# Editing an antibody against a YhcH/YjgK/YiaL family protein

A lysine projects from a loop of the target, a YhcH/YjgK/YiaL family protein from *Sunxiuqinia elliptica*, and both chains of an antibody Fv gather around it. Every structure and binding outcome here is computed rather than measured.

Target: MGIAQQWFHSQEFNEQLNVQPHPSINIDQFYAHVHRFPEWWQSVFEFLKSDFSSLKPGRYPLVGDQVFAMISTYETRTKSASKWEAHRQFIDLQLVLVGSEMMGLLPLNKAVKPEEYDEAKDLQFFEEQPGEYFQAAPNYFFVFFPEDVHRPGLQVEGATSVKKLVIKLAVSND

Starting design: VH: EVQLQESGPSLVKPSQTLSLTCSVTGDSVTKHGWNWIRKFPGNKLEYMGYIHYLGLTAYNPSLESRISITRDTSKNQYYLQLNSVTTEDTATYFCARDSGPSYLAYWGQGTTLTVSS VL: QAVVTQESALTTSPGETVTLTCRSSTGAVTNLDYLNWVQEKPDHLFTGLIGGPSKRFPGVPARFSGSLIGDKAALTITGAQTEDEAIYFCALWLDSHYVFGGGTKLTVL

Predicted structure:
């Protein structure tokens, strides 16, 4: 068992959390980024322990431009109205606060049919293709690195309203 | 029972900065959310923004370049600053506290500001 | 730019039931739009009445009730009283801030 796996299951790390990390998280990448930018993740975990669910939708800086929280509300969408997406400049931490949605996940090295990357939006879309799907609900947060192609906001059983937290963390400070 | 009282100048010249204070009694600014709303002549209400008890702020995008909402926990006050005012900023300004998750339950009496040369 | 629309004026009589509506240009009003109903009486006396679709704030008379009807939010006053003569605003949290309706002036004759 490697050091990242030992850290991820350690009491020291888990005592920082008030919501559970989803099993799909890439543990090696998570360990690396947490230990490269420990002050950023300390701010994130302190935020997650706070009563952030009482914040209104909007954008809230946590650490300059490098770490910020976004809270939004939306209706869940069908697969035909949704595309796979990836980011290059930011990591996503995603936590559903109200409601539920299906969350698709696909490794970048297995993703096909990429569209052109939009640098201004930090966004690359991918056309319809198979992937793994998870139901996202309030008890678990996901973390998507640039290598994680994801498909959020999908209907579980028809269109429903969702309130979601997305924390963006810069991949690097360079 | 929570009480909110706005105070500040009643007249400000164009291009100056408006600064208003909301004094809070019966509750603490370290709890809840604390809002600023204004009412224009002609009865139109405009939400300006708020400061959450975590110290985080959200602003109306139309004001974002000019507005700042801050607090002083030792004085139990929160503040509105609006830069570069024009005659279009003439309004009655209200502070308000959230109730429950984010609802405008308790309002101050308002303070009227005129922007005129 | 989102617009919240309300009736400009309504007239009722004591004892009657009256319903005020609130509509968003962005679509149907939902439980996640942070619906507010507030009452303004003379000299800028604002009081919150209802938050969410139907939750009355403490001290608000039981004759005031809120609901969602079709795509709109509704404030119903069952058995209107003369002191209910006021301007009623709704507000919805759209994107990053509240957007207020134009207000409904309720006259009770």
């Amino acid at each position: 068992m490697g050091i990242a796996q030992q850290w991820f299951h350690s009491q020291e790390f888990n005592e920082q959390l008030n919501v559970q990390p989803h099993p799909s998280i890439n543990i090696d990448q998570f360990y690396a980024h947490v230990h490269r930018f420990p002050e950023w993740w300390q701010s994130v975990f302190e935020f997650l322990k706070s009563d952030f669910s009482s914040l209104k939708p909007g954008r809230y800086p946590l650490v300059g431009d490098q770490v910020f929280a976004m809270i939004s509300t939306y209706e869940t969408r069908t697969k035909s109205a949704s595309k796979w997406e990836a980011h290059r400049q930011f990591i996503d931490l995603q936590l559903v606060l109200v409601g539920s949605e299906m969350m698709g996940l696909l490794p970048l090295n297995k993703a096909v049919k990429p569209e052109e990357y939009d640098e201004a939006k930090d966004l690359q879309f991918f056309e319809e293709q198979p992937g793994e799907y998870f139901q996202a609900a309030p008890n678990y947060f996901f973390v998507f690195f640039p290598e994680d192609v994801h498909r959020p906001g999908l209907q579980v059983e028809g269109a429903t309203s969702v309130k979601k937290l997305v924390i963006k963390l810069a991949v690097s400070n360079d | 029972e929570v009480q909110l009282q706005e105070s500040g100048p009643s007249l400000v010249k164009p291009s100056q900065t408006l600064s208003l204070t909301c004094s809070v009694t019966g509750d603490s600014v370290t709890k809840h959310g604390w809002n600023w709303i204004r009412k224009f002549p002609g009865n139109k209400l405009e939400y300006m923004g708020y400061i959450h008890y975590l110290g985080l702020t959200a602003y109306n995008p139309s004001l974002e370049s000019r507005i700042s909402i801050t607090r002083d926990t030792s004085k139990n006050q929160y503040y509105l600053q609006l830069n570069s005012v024009t005659t279009e900023d003439t309004a009655t300004y209200f502070c308000a506290r959230d109730s429950g998750p984010s609802y405008l339950a308790y309002w101050g009496q308002g303070t009227t500001l005129t922007v005129s040369s | 730019q989102a617009v919240v629309t309300q009736e400009s004026a309504l007239t009722t009589s004591p004892g009657e039931t009256v319903t005020l509506t609130c509509r968003s240009s962005t679509g149907a009003v939902t439980n996640l739009d942070y619906l507010n109903w507030v009452q303004e009486k003379p000299d800028h006396l604002f009081t919150g009445l209802i938050g969410g679709p139907s939750k009355r704030f403490p001290g608000v008379p039981a004759r005031f009730s809120g609901s969602l009807i079709g795509d709109k939010a509704a404030l119903t006053i069952t058995g209107a009283q003369t002191e209910d003569e006021a301007i009623y605003f709704c507000a919805l949290w759209l994107d990053s801030h509240y957007v207020f309706g134009g207000g409904t002036k309720l006259t009770v004759l």

That lysine is Lys56. Antibody residues are labelled VH or VL and numbered sequentially along each chain; unlabelled residues are the target's. Each round edits the baseline, the best design so far.

## Round 1: VH Leu56 to Phe, VH Ser102 to Ala

VH Leu56 rests against Phe47, Leu55 and Tyr60, and VH Ser102 against Lys56. What do a ring and a lost hydroxyl do?

Result: Predicted affinity is about unchanged, and the baseline stays. VH Phe56 also reaches Leu62, while VH Ala102 still touches Lys56. VH Ala58 loses Tyr60, perhaps offsetting the gain.

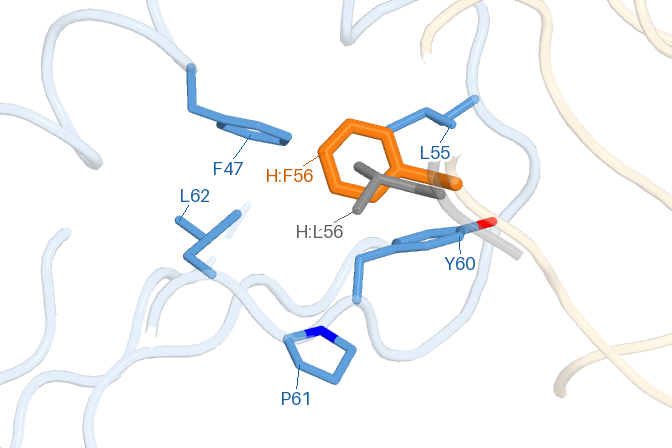
VH Leu56 to Phe near Phe47, Leu55, Tyr60 and Leu62, with the old side chain gray, the new one orange and target residues blue. Throughout, dashed lines are the polar contacts of just the one model drawn; the description keeps to bonds found in a majority of the models.

## Round 2: VH Ala58 to Leu, VH Gly100 to Asp

VH Ala58 touches Tyr60; VH Gly100 has no lasting target contact. How do larger side chains fare?

Result: Predicted affinity is higher, and both edits enter the baseline. VH Leu58 spans Gly58 and Tyr60, though VH Leu56 loses Phe47. Leucine plausibly covers the strand better, but VH Asp100, still without steady contact, could contribute indirectly.

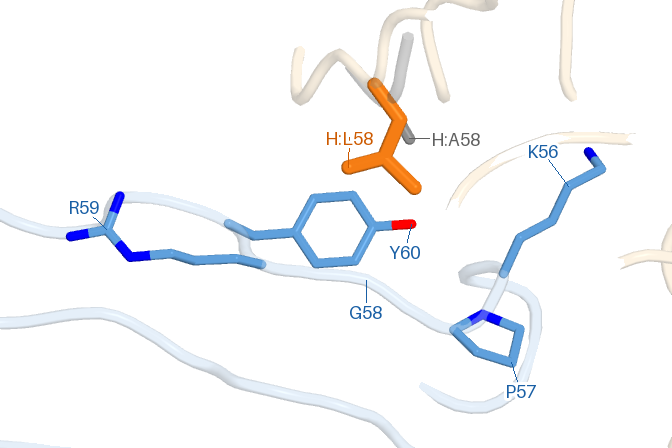
VH Ala58 to Leu beside Gly58 and Tyr60.

## Round 3: VH Leu54 to Tyr, VL Ser96 to Ile

VH Leu54 lies against Ser50, and VL Ser96 grazes Pro57 and Gly58. What does added bulk bring?

Result: Much lower predicted affinity rules out the pair. VH Tyr54 keeps Ser50, VL Ile96 meets Gly58 and VH Leu56 regains Phe47, but VH Tyr53 loses a hydrogen bond to Asp51. The new ring may disturb its neighbour.

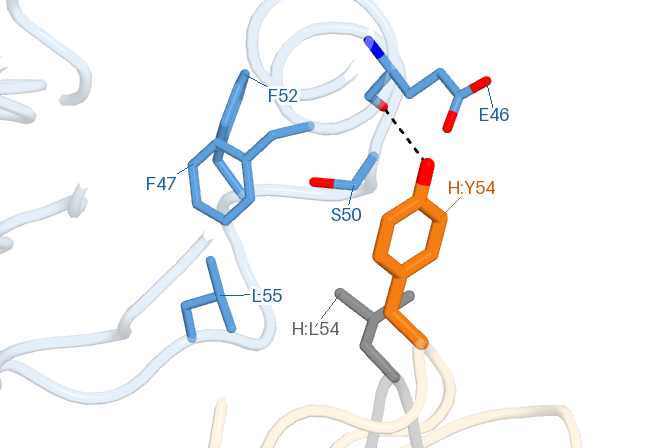
VH Leu54 to Tyr near Phe47, Ser50 and Phe52.

## Round 4: VL Trp93 to Arg, VL Asp95 to Trp

VL Trp93 lies against Lys56 and Pro57 and hydrogen-bonds to the proline's backbone. VL Asp95 skims Pro57. What happens when ring and charge are rearranged?

Result: Predicted affinity is far lower, with no reliable complex, so neither edit stays. Arginine beside Lys56 may replace close packing with repulsion.

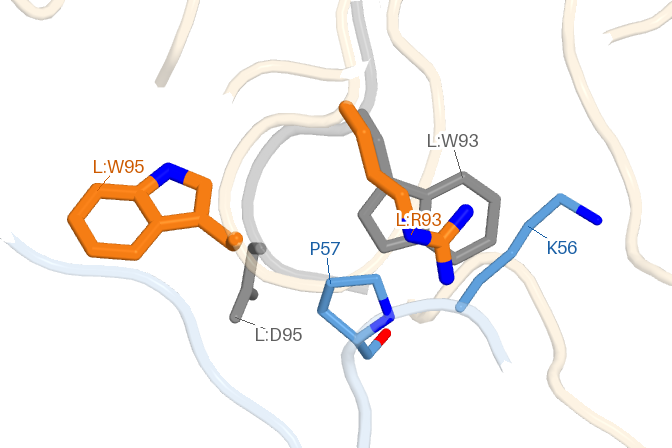
VL Trp93 to Arg and VL Asp95 to Trp, laid onto the baseline's pose near Lys56 and Pro57.

## Round 5: VH Leu58 to Ala, VL Leu32 to Val

VH Leu58 covers Gly58 and Tyr60; VL Leu32 touches Thr73, Ser161 and Val162. How does trimming both work out?

Result: The baseline stands, as predicted affinity is much lower. VH Ala58 keeps only Tyr60 and VL Val32 only Thr73. Lost packing is a likely cause, though either edit could dominate.

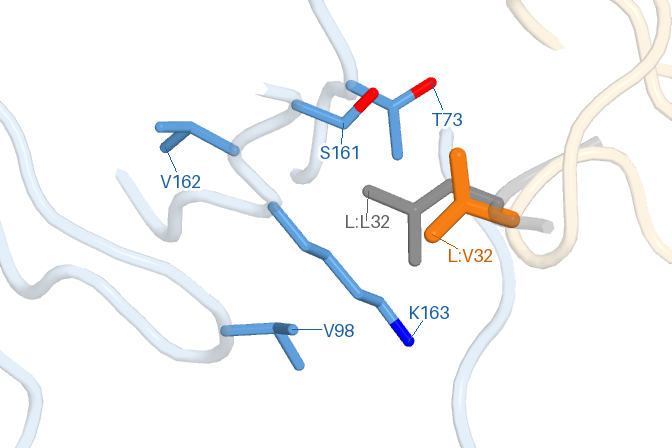
VL Leu32 to Val near Thr73, Ser161 and Val162.

## Round 6: VH Asp98 to Arg, VL Tyr34 to Trp

VH Asp98 forms a salt bridge with Lys56. VL Tyr34 touches Pro57 and hydrogen-bonds to Lys163. What follows from a reversed charge and a wider ring?

Result: Predicted affinity is far lower, and both are dropped. The model finds no trustworthy placement. Arginine would repel Lys56, and tryptophan lacks tyrosine's hydroxyl; either might be responsible.

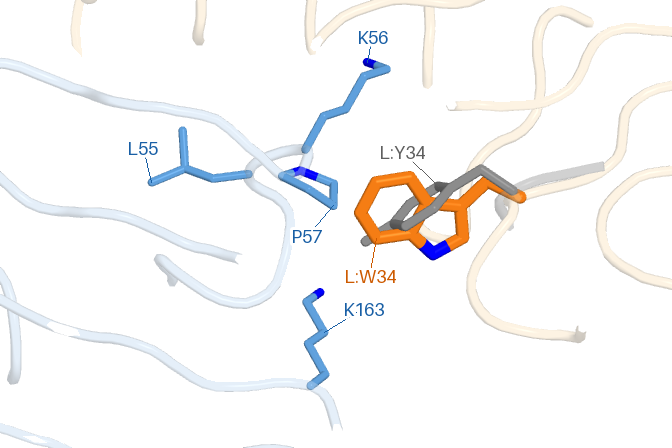
VL Tyr34 to Trp, laid onto the baseline's pose near Pro57 and Lys163.

## Round 7: VH Leu58 to Phe, VL Trp93 to Leu

VH Leu58 meets Gly58 and Tyr60, while VL Trp93 holds Lys56 and Pro57. What if one gains a ring and the other loses it?

Result: The pair is rejected with much lower predicted affinity. VH Phe58 keeps the same partners and VH Leu56 regains Phe47. VL Leu93 retains Pro57 but loses Lys56 and the backbone hydrogen bond, which probably contributes.

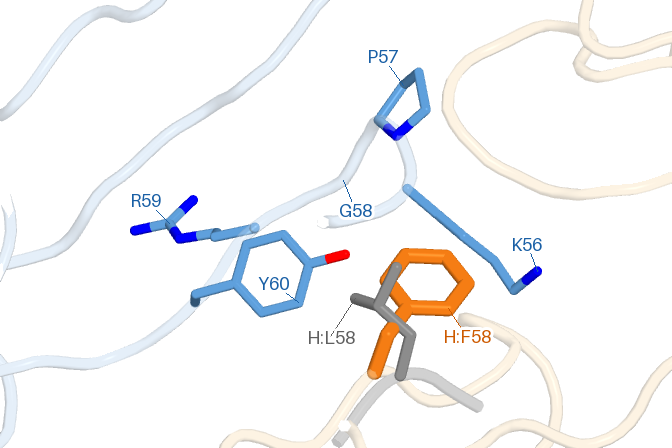
VH Leu58 to Phe beside Gly58 and Tyr60.

## Round 8: VH Leu54 to Tyr, VH Leu58 to Val

These leucines touch Ser50 and the Gly58–Tyr60 stretch, respectively. What comes of enlarging the first and shortening the second?

Result: Predicted affinity is again far lower, the binding arrangement is uncertain, and the baseline holds. Sharing VH Tyr54 with round 3 casts suspicion on that ring, though valine may also reach too little of the strand.

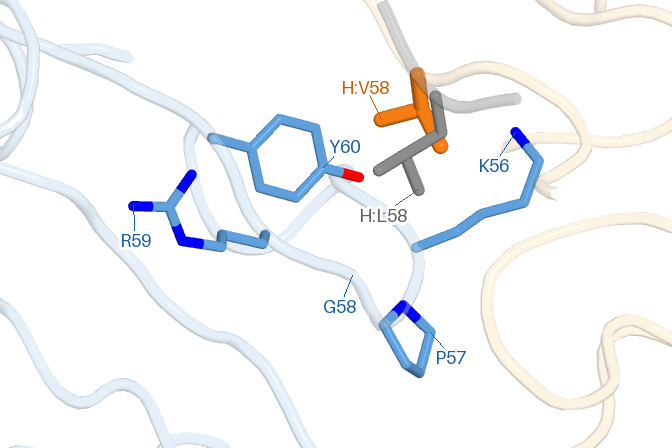
VH Leu58 to Val near Gly58 and Tyr60.

## Round 9: VH Asn35 to Gln, VL Trp93 to Asp

VH Asn35 brushes Lys56, and VL Trp93 flanks Lys56 and Pro57. How do a longer amide and an acid suit the lysine?

Result: Neither is kept: predicted affinity is much lower, with no dependable complex. Aspartate complements the charge but presumably cannot replace the ring's broad surface. Glutamine's share is unknown.

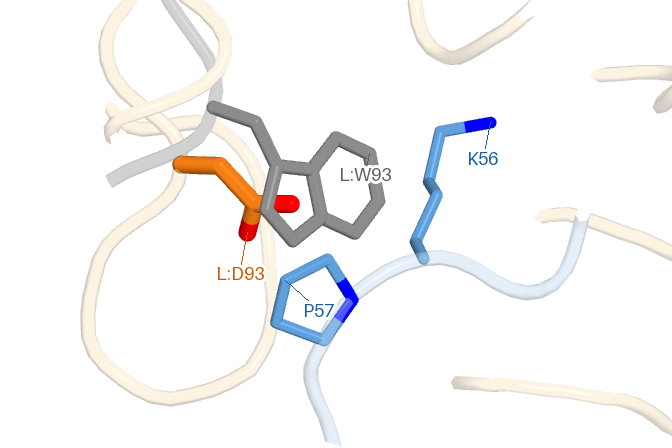
VL Trp93 to Asp near Lys56 and Pro57.

## Round 10: VH His52 to Lys, VL Asp95 to Leu

VH His52 hydrogen-bonds to Ser54 and touches Leu55; VL Asp95 grazes Pro57. What do lysine and leucine offer here?

Result: Predicted affinity is lower, so the baseline remains. VH Lys52 keeps both contacts, and VL Leu95 only skims Pro57 and Gly58. VH Tyr53 trades an Asp51 hydrogen bond for one to Phe52's backbone and takes over Ser50 from VH Leu54. This reshuffling may be the cost.

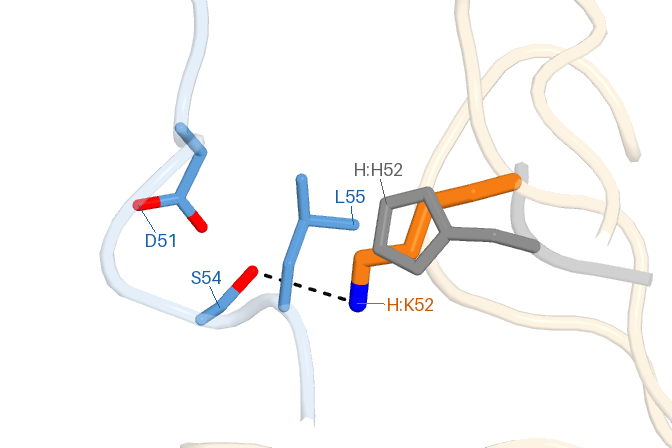
VH His52 to Lys near Asp51, Ser54 and Leu55.

## Round 11: VH Thr57 to Val, VH Leu58 to Phe

VH Thr57 lightly touches Tyr60, and VH Leu58 covers Gly58 and Tyr60. How does a more hydrophobic pair perform?

Result: Far lower predicted affinity excludes both. Their contacts persist, and VL Leu32 gains Val98, so contacts do not explain the drop. VH Phe58, shared with round 7, may fit poorly.

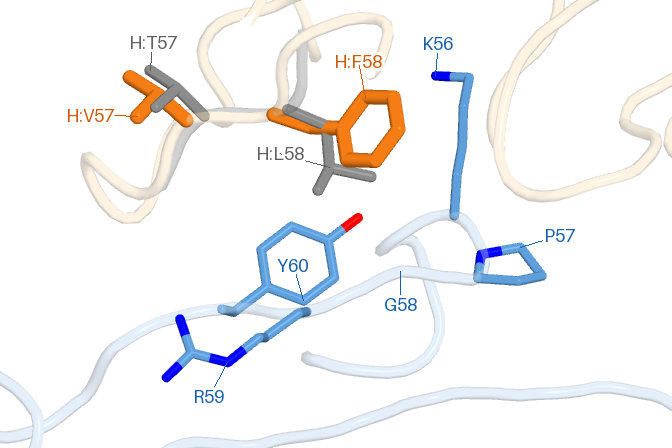
VH Leu58 to Phe and VH Thr57 to Val near Gly58 and Tyr60.

## Round 12: VH Tyr53 to Lys, VL Leu32 to Val

VH Tyr53 touches and hydrogen-bonds to Asp51. VL Leu32 meets Thr73, Ser161 and Val162. What do a positive charge and a shorter branch do?

Result: Both join the baseline, with higher predicted affinity. VH Lys53 forms a salt bridge with Asp51, and VH Leu54 gains Asp51 and Phe52. VL Val32 touches Thr73 and Ser161, and its backbone hydrogen-bonds to Thr73. VH Ser102 loses a hydrogen bond to Ser54's backbone. Charge pairing plausibly helps, and valine's presence here suggests that round 5 suffered from losing VH Leu58.

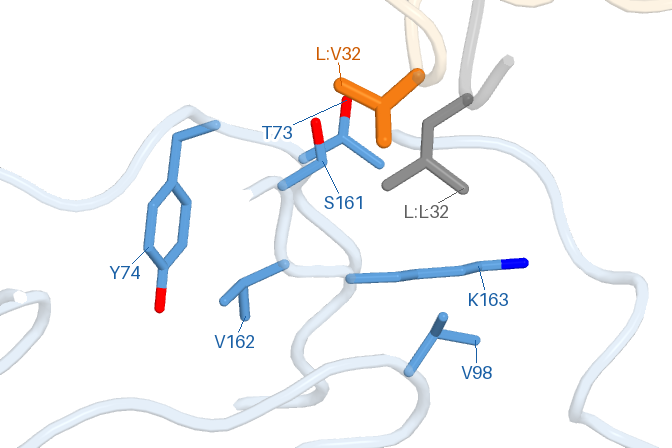
VL Leu32 to Val near Thr73 and Ser161.

## Round 13: VH Leu54 to Ile, VL Leu94 to Val

VH Leu54 now touches Ser50, Asp51 and Phe52; VL Leu94 makes no persistent target contact. What does shifting their branch points change?

Result: Predicted affinity is higher, and both carry forward. VH Ile54 adds Phe47, while VH Ser102 gains hydrogen bonds with Ser54 and Lys56. Isoleucine may fit this hydrophobic edge better, though VL Val94 could act indirectly.

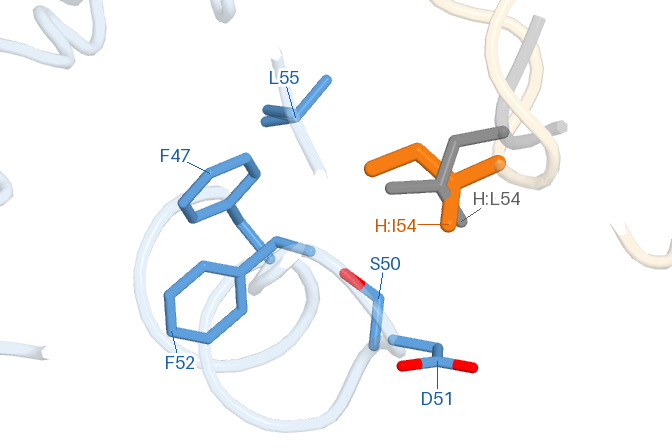
VH Leu54 to Ile among Phe47, Ser50, Asp51 and Phe52.

## Round 14: VH Asp98 to Lys, VL Val32 to Ala

VH Asp98 pairs with Lys56, and VL Val32 sits against Thr73 and Ser161. What is the effect of reversing one and shrinking the other?

Result: With far lower predicted affinity and no credible placement, both are discarded. As in round 6, a positive charge facing Lys56 is the likely problem, although alanine also offers less packing.

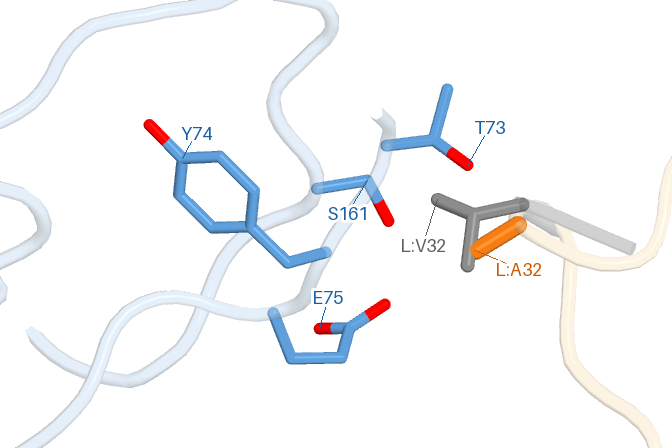
VL Val32 to Ala, laid onto the baseline's pose near Thr73 and Ser161.

## Round 15: VH Leu58 to Ser, VL Trp93 to Ile

VH Leu58 covers Gly58 and Tyr60; VL Trp93 touches Lys56 and hydrogen-bonds to Pro57. How do smaller replacements compare?

Result: Predicted affinity is lower, leaving the baseline in place. VH Ser58 loses Gly58 but hydrogen-bonds to Arg59's backbone, and VH Glu64 gains a salt bridge with Arg59. VL Ile93 keeps its packing without the hydrogen bond. VH His52 and VH Ser102 also lose hydrogen bonds, suggesting a looser hold on the loop.

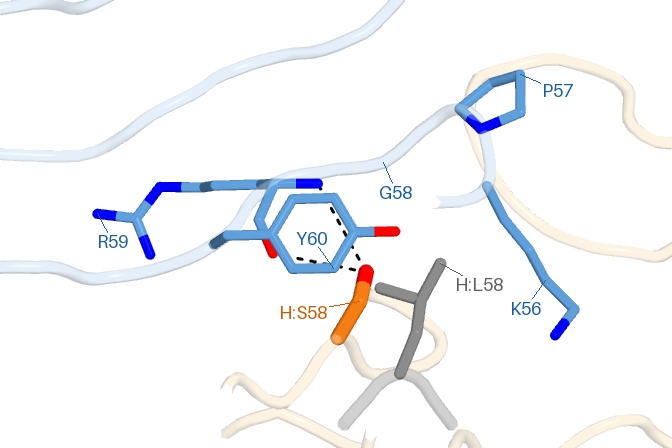
VH Leu58 to Ser beside Gly58, Arg59 and Tyr60.

## Round 16: VH His52 to Ile, VL Val32 to Asn

VH His52 touches Phe52 and Leu55 and hydrogen-bonds to Ser54 and Leu55's backbone. VL Val32 meets Thr73 and Ser161. What happens when their polarities are exchanged?

Result: Much lower predicted affinity eliminates the pair. VH Ile52 keeps only Leu55 packing, and VH Lys53 and VH Ile54 lose packing against Asp51. VL Asn32 trades the Thr73 hydrogen bond for one to Ser161. Histidine's compact, polar ring probably helps seat the loop.

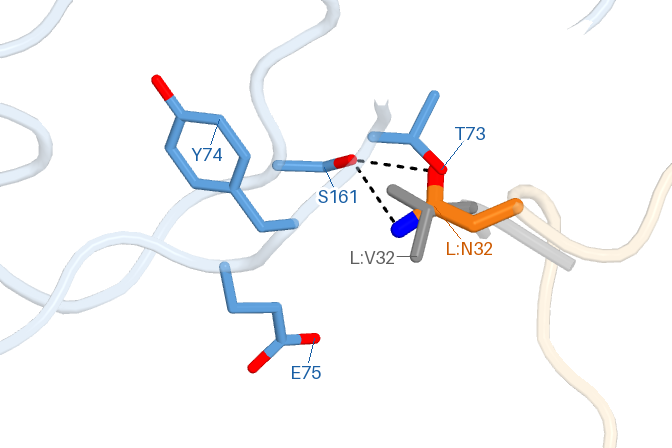
VL Val32 to Asn near Thr73 and Ser161.

## What the predictions favor

The best design comes from round 13, with predicted affinity far higher than at the start. It carries VH Lys53, VH Ile54, VH Leu58, VH Asp100, VL Val32 and VL Val94.

Final design: VH: EVQLQESGPSLVKPSQTLSLTCSVTGDSVTKHGWNWIRKFPGNKLEYMGYIHKIGLTLYNPSLESRISITRDTSKNQYYLQLNSVTTEDTATYFCARDSDPSYLAYWGQGTTLTVSS VL: QAVVTQESALTTSPGETVTLTCRSSTGAVTNVDYLNWVQEKPDHLFTGLIGGPSKRFPGVPARFSGSLIGDKAALTITGAQTEDEAIYFCALWVDSHYVFGGGTKLTVL

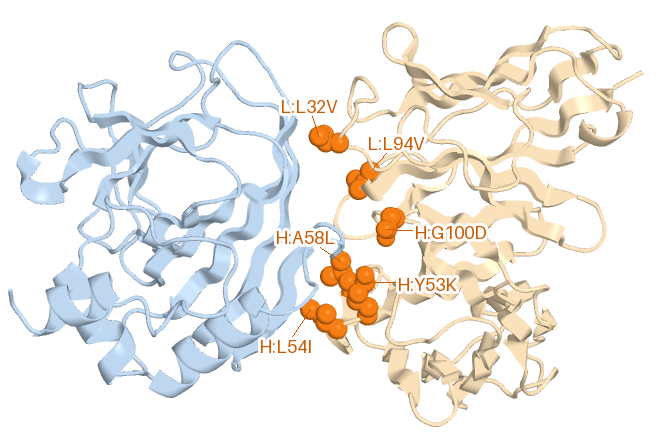
The final complex, target pale blue and binder pale orange, with side chains that differ from the start as orange spheres.

Since edits come in pairs, individual preferences are inferred. Around Lys56 and Pro57, the predictions favor an acid at VH Asp98 and aromatic hydrogen-bond donors at VH Tyr50, VL Trp93 and VL Tyr34, the last reaching Lys163. VH His52 and VH Ser102 supply further polar contacts to the loop.

Nearby, they favor a positive VH Lys53 opposite Asp51 and medium aliphatic side chains: VH Ile54 by Phe47 and Phe52, VH Leu56 by Leu55, VH Leu58 across Gly58 and Tyr60, and VL Val32 against Thr73.

They argue against a positive charge in place of VH Asp98, replacing VL Trp93 or VH His52, rings at VH positions 54 and 58, and shortening VH Leu58.